# Substitutions in a nanobody designed against toxin RelE2

The target was toxin RelE2 from Methylobacterium.

Target sequence: MKLRFTRQALRQLDAVLAYIAERNPQGAPQVQAQIQTVTDLLRRYPQAGQVTTRPGIRRVVVVPDPYAVTYRIGPGEIVIRSVRHTARRPLA

Starting nanobody, numbered sequentially along the chain: QVQLVESGGALVQPGGSLRLSCAASGFTFSSYNMRWYRQAPGKEREWVAGIYWIGGQKSYEDSVEGRFTISRDDARNTVYLQMNSLKPEDTAVYYCTKSRYGSPDPDGGDYWGQGTQVTVSS

In silico complex, binder last:
């Protein structure tokens, strides 16, 4: 099944990985690999994510690091709509 | 020993087409965003196109969108730039580069190739 990202989702993914790379450079490749694994899973099992309150939007949490990926299933494709950290960001 | 080797640059007439290639080695190609930049004589290097490491997502500078297509072949560690409807203002040395983790720098990557000259002239 085809898989693509919206522009917003790509910006969010970049921001997540850049944030991690700045604070924990060795952790960034690990999170990158986890996101690749989740997208590979979704290509095989598009309905693996939980249904959300938004019509047609599903959500999957990336483990062991708590990133959430939201997506929709369209005709012959999956569209990743967001990539966000699920925990609150610490204050400065 | 990261290497990026651009090729395919030539002299073409306006309206013509070229396909640039960039062969990469020395790093895990599939984990990196790949980008094309160009530099015309007397001007700063400018971003042209990018292709993301995941999902095959692409982005283009406004003046080339619809005319240029970036693509990648992870099995061959190669990124391509198909350039159609070429104009004199596309004349430049074209460089590929790699980037990771959303670098905001206009230079884009840690390493630059040697470049390949594209000249569009009547």

All structures and binding outcomes reported here were computed, and none was measured.

## CDR2 and CDR3 against the target helices

The first candidate combined Y52N in CDR2 with Y101T in CDR3. Binder Y52 had packed against target L10, L13 and D14, with a hydrogen bond to D14, while Y101 had rested on target L17, A21 and A28 and hydrogen-bonded to Q32. Predicted affinity fell sharply, and the starting sequence remained the working design. The candidate could not be placed reliably on the target, perhaps because small polar side chains left a largely hydrophobic surface uncovered.

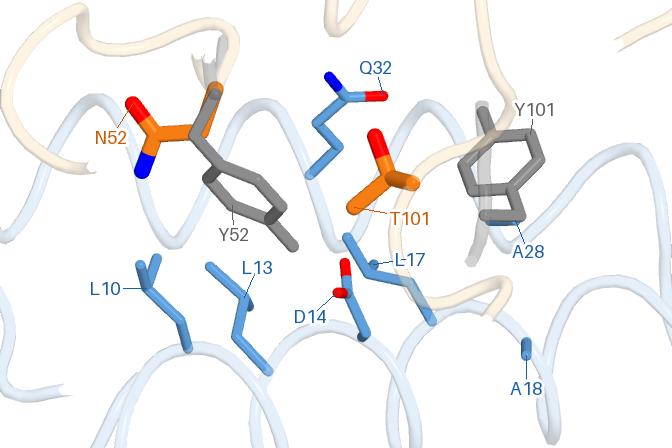
Y52N and Y101T overlaid on the earlier pose, with old side chains gray, new ones orange and target residues, including L10, D14, L17 and Q32, blue. These views use one predicted model apiece and draw its polar contacts as dashes; the description keeps to bonds found in a majority of the models.

Y52N was then made alone, removing only the ring that lay against target L10, L13 and D14. Predicted affinity decreased, and the substitution was dropped. The binding mode was again uncertain, but the milder loss suggested that both tyrosines contributed.

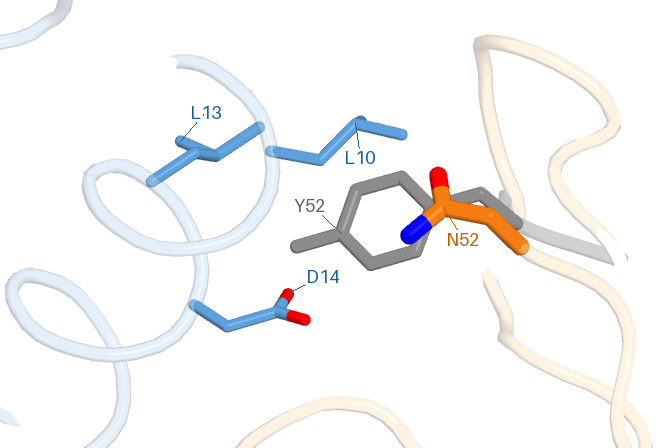
Y52N beside target L10, L13 and D14.

P106Y replaced a CDR3 proline that had no stable contact with the target. Computed binding went up, and this candidate became the working design. Y106 lay against target A21, where its ring probably covered exposed nonpolar surface, although binder Q57 lost its contact with target F5.

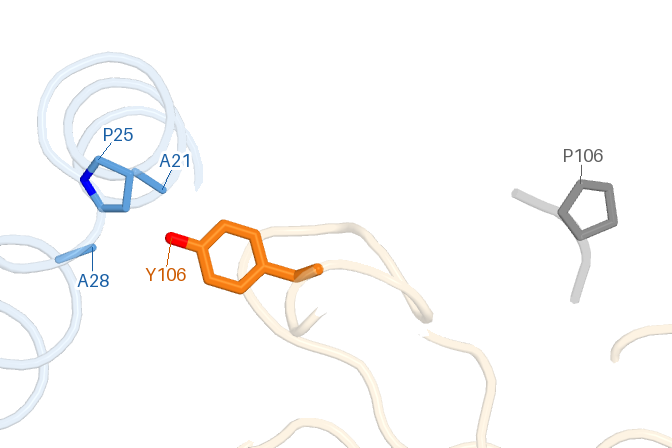
P106Y near target A21, P25 and A28, with the earlier binder overlaid on the new pose.

In CDR2, I54Y altered a residue that sat against target F5, Q36 and T39. The substitution was predicted to diminish binding greatly and was not kept. No dependable pose emerged, possibly because the longer, hydroxyl-tipped tyrosine did not fit the space that isoleucine filled.

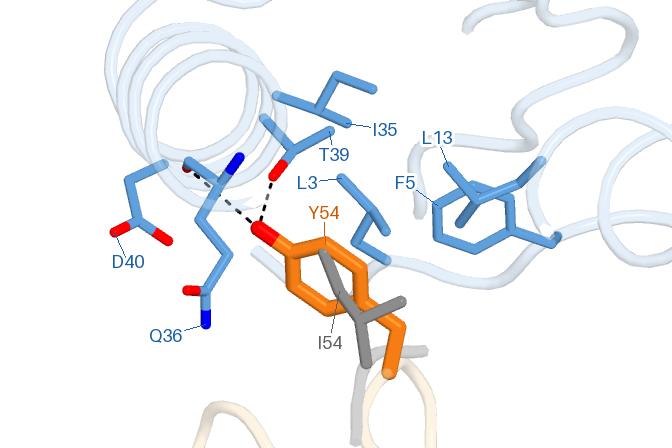
I54Y among target residues including F5, I35, Q36 and T39.

Q57I exchanged a CDR2 glutamine that touched target L10. Predicted affinity fell steeply, so Q57 stayed. The complex was too uncertain to interpret, though the position may have needed a flexible, polar side chain.

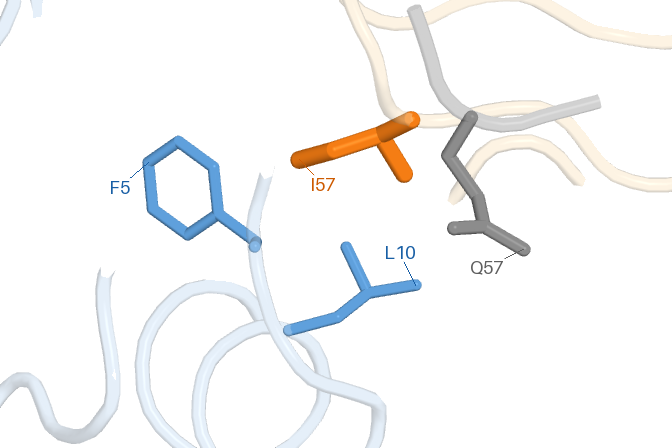
Q57I next to target F5 and L10.

The next candidate paired W53V with Y101W. Binder W53 had contacted target L13, L17 and Q32, and Y101 had covered target L17, A21, A28 and Q32, hydrogen-bonding to the last. Computed binding went down markedly, and both substitutions were discarded. There was no trustworthy pose, and either the lost bulk at position 53 or the larger, hydroxyl-free ring at 101 could have been responsible.

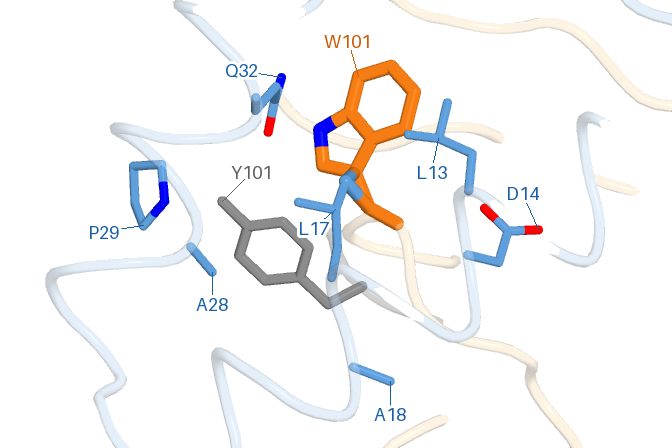
Y101W with target residues including L17, A18, A28 and Q32.

W53T changed only the tryptophan lying on target L13, L17 and Q32. Predicted affinity decreased greatly, and W53 was retained. Although the candidate's placement was unresolved, threonine was probably too small to reach across both target helices as the indole ring had.

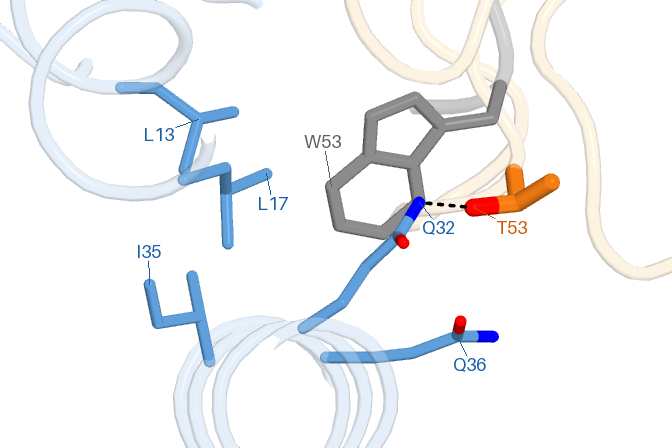
W53T facing target L13, L17, Q32, I35 and Q36.

## CDR2 between the target strand and helices

S31N in CDR1 was combined with G55M in CDR2. The backbone of binder S31 had hydrogen-bonded to target Q32, and G55 had only grazed target L3, R4 and F5. Predicted affinity was essentially unchanged, and the working design stood. N31 kept the backbone bond, M55 reached target L3 and R43, and binder Q57 settled against target R4 and F5, bonding to the F5 backbone. These gains may have been offset as binder Y52 lost hold of target D14 and binder R100 lost its hydrogen bond to target Q32.

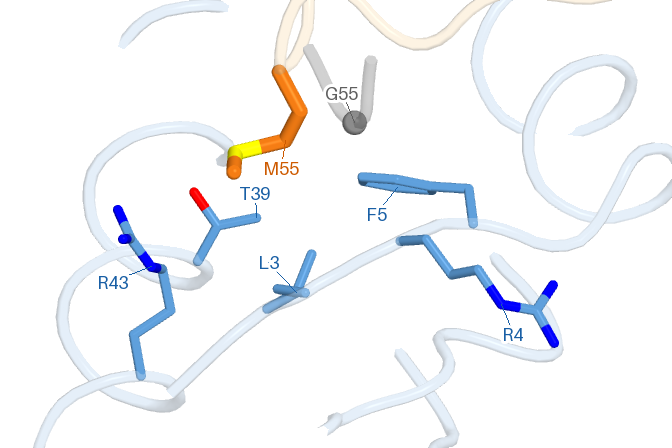
G55M near target L3, R4, F5, T39 and R43.

G55W placed tryptophan at the same glycine, on the fringe of target L3, R4 and F5. Predicted affinity rose, and the substitution was carried forward. W55 spread over target L3, Q36, T39, D40 and R43 and hydrogen-bonded to T39. As with methionine, binder Q57 engaged target R4 and F5 while Y52 released target D14. The advantage therefore plausibly came from the indole itself, which offered a broad face and a hydrogen-bond donor.

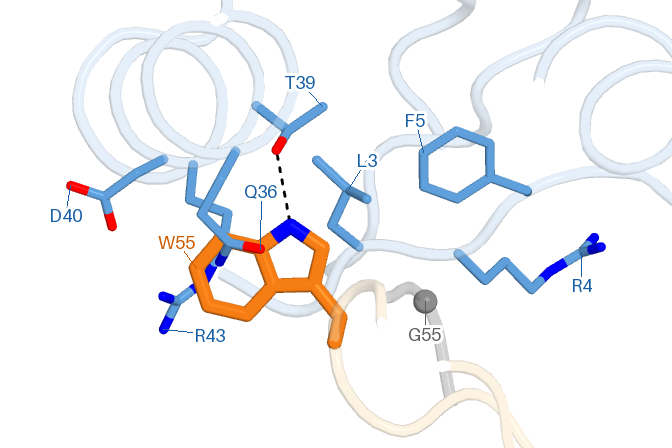
G55W with target residues including L3, Q36, T39, D40 and R43.

W53I put a branched aliphatic residue in place of the ring touching target L13, L17 and Q32. Computed binding went down sharply, and the candidate was set aside. I53 reached only Q32, and the contacts of binder S31 with target Q32 and binder Y101 with target A18 disappeared. Binder R35 and Y52 gained polar contacts with target D14, but these apparently could not make up for uncovering the leucines.

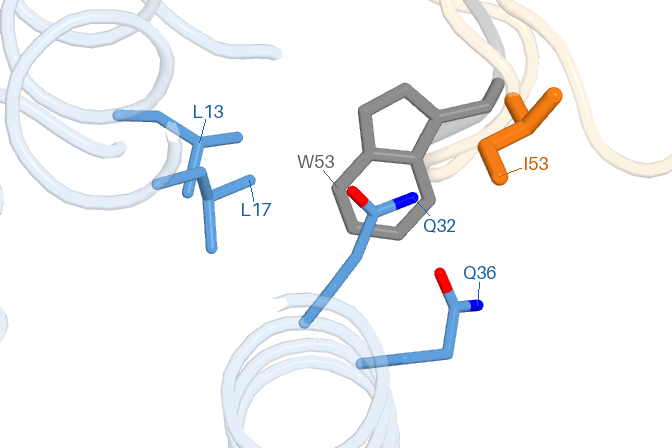
W53I opposite target L13, L17, Q32 and Q36.

## CDR1 and CDR2 side chains

Y32A and R35E changed two CDR1 residues, neither of which had a persistent target contact. Predicted affinity increased, and both entered the working design. E35 formed a salt bridge with target R7, which also gained a hydrogen bond from binder framework residue Y37 and packing from W47. Binder W53 added target Q36, while S31 lost its bond to target Q32 and W55 left target R43. Because A32 stayed clear of the target, charge reversal near R7 was the likelier cause, but neither substitution was tested alone.

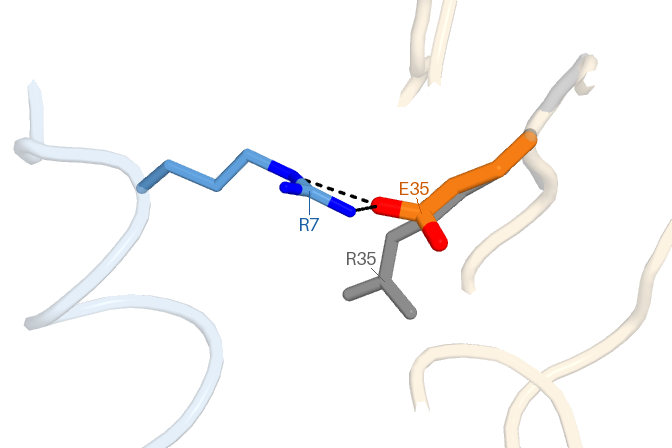
R35E and target R7, with the earlier binder overlaid on the new pose.

Q57L replaced the glutamine that now lay along target R4 and F5 and hydrogen-bonded to the F5 backbone. A large fall in predicted affinity followed, and the substitution was rejected. The pose was unreliable, but leucine, like isoleucine earlier, lacked an amide to pair with the target strand, which may explain the loss.

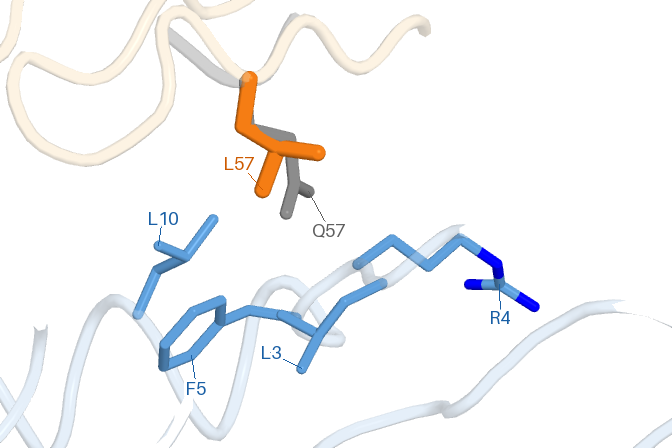
Q57L overlaid on the earlier pose, beside target L3, R4, F5 and L10.

Q57E altered the same partner of target R4 and F5, together with G108Y at a CDR3 position without regular target contact. The pair was predicted to diminish binding strongly and was not adopted. E57 still touched F5 but lost R4 and the backbone bond, while Y108 met target R11. Glutamate resembles glutamine in shape but cannot donate a side-chain hydrogen bond, a plausible cause, although Y108 may have shared the blame.

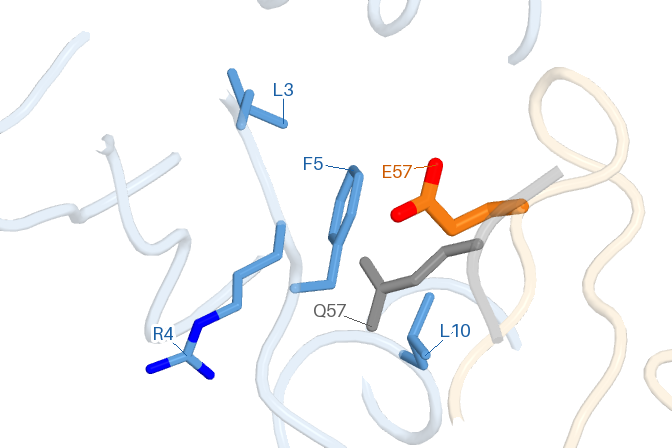
Q57E alongside target L3, R4, F5 and L10.

Q57G removed the side chain facing target R4 and F5, and the accompanying S59A trimmed a serine with no lasting contact. Predicted affinity fell far below that of the working design, which was kept. No credible complex was obtained, but the result was consistent with a need for glutamine at position 57, leaving the effect of S59A unknown.

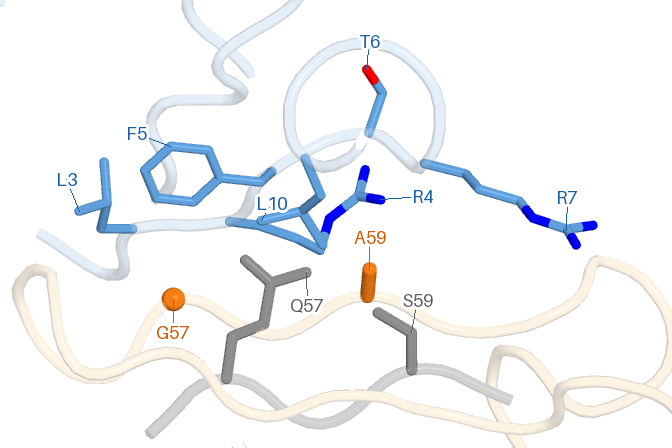
Q57G and S59A near target L3 through R7 and L10.

W53V was next made alone, with the tryptophan now contacting target L13, L17, Q32, I35 and Q36. Computed binding went down steeply, so W53 stayed. V53 merely brushed Q32, and new contacts of binder W55 with target F5 and binder Q57 with target L10 did not compensate. Together with threonine and isoleucine, this suggested that the site required a large, flat side chain and that hydrophobicity alone was insufficient.

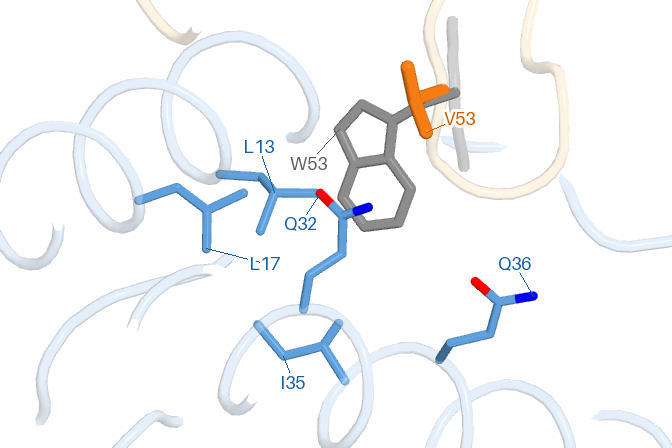
W53V amid target L13, L17, Q32, I35 and Q36.

## CDR3 around target D14 and A18

R100W and G102E were introduced together. Binder R100 had only skimmed target D14 and A18, and G102 had made no consistent contact. Predicted affinity decreased sharply, and neither was kept. W100 remained just as peripheral and E102 found no partner, so the contacts did not explain the loss.

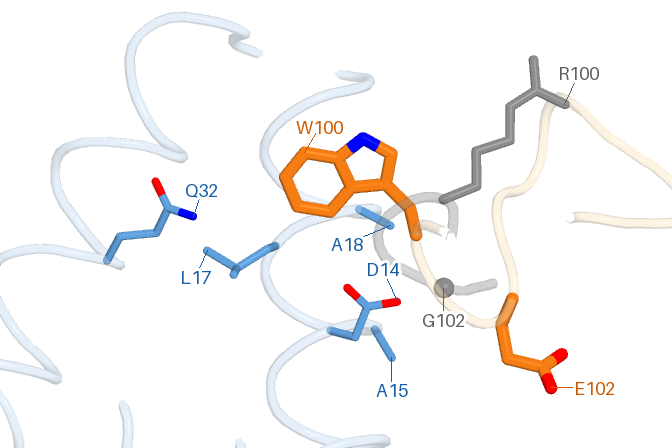
R100W and G102E with target D14, A15, L17, A18 and Q32.

P104D and D107G changed two CDR3 residues that had no sustained contact with the target. The pair was predicted to boost binding and joined the working design. Neither new residue engaged the target, and binder D110 came close to the like-charged target D14, which would ordinarily be unfavorable. The contacts did not account for the gain, though exchanging a proline and adding a glycine may have let the loop settle differently.

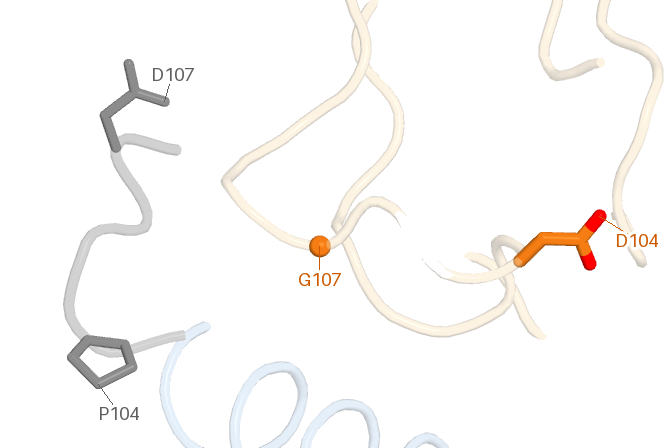
P104D and D107G, with the earlier binder overlaid on the new pose and no target residue near enough to draw.

R100K replaced an arginine that by now rested on target A18 and made a backbone hydrogen bond to target D14. Predicted affinity held about level, and R100 was retained. K100 made the same contacts, presumably because lysine preserved the positive charge and aliphatic stem while the bond ran through the backbone.

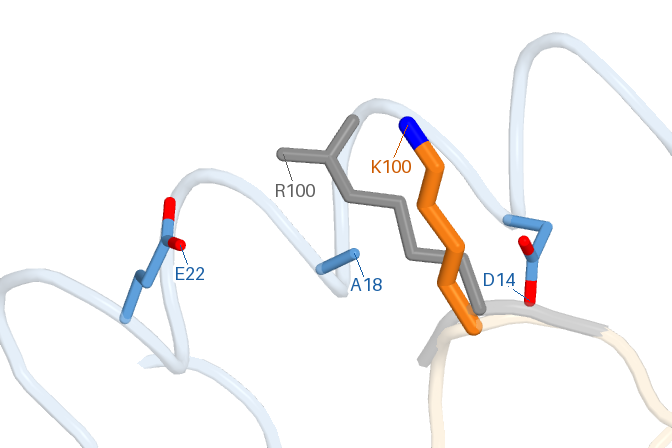
R100K near target D14, A18 and E22.

## The complete interface

The best design carried Y32A, R35E, G55W, P104D, P106Y and D107G. Its predicted affinity was far above that of the starting nanobody, and its interface was modelled with confidence.

Final sequence: QVQLVESGGALVQPGGSLRLSCAASGFTFSSANMEWYRQAPGKEREWVAGIYWIWGQKSYEDSVEGRFTISRDDARNTVYLQMNSLKPEDTAVYYCTKSRYGSDDYGGGDYWGQGTQVTVSS

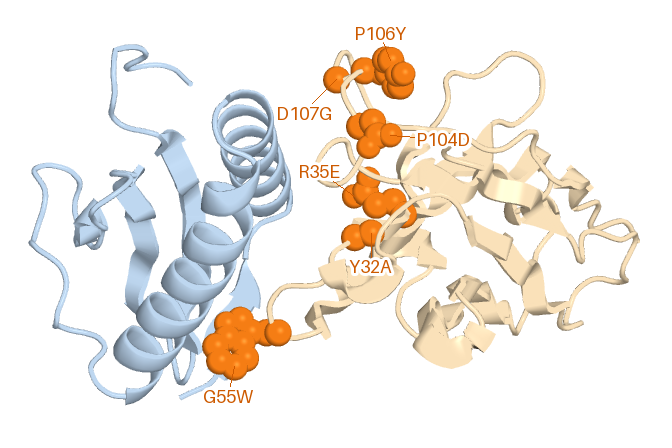
The final complex, with the target pale blue, the binder pale orange and side chains that differ from the start as orange spheres.

The predictions favored a binder that covered the target helices with aromatic rings: Y52 on target L10, W53 across target L13, L17, Q32, I35 and Q36, and Y101 over target L17, A18, A21 and A28 with a hydrogen bond to Q32. They also favored a compact hydrophobic I54 against target F5, tryptophan at 55 bonding to target T39, and glutamine at 57 pairing with the target F5 backbone. Tyrosine at 106 helped when introduced, although it was not among the final contacts.

Acidic binder residues appeared to suit the target's arginines, with E35 bridging to target R7 and R11, D110 to R11, and framework Y37 and W47 supporting R7. Binder position 100 accepted either arginine or lysine. The predictions disfavored shrinking W53 or Y52, placing tyrosine at 54, combining R100W with G102E, and every candidate that replaced Q57 or Y101.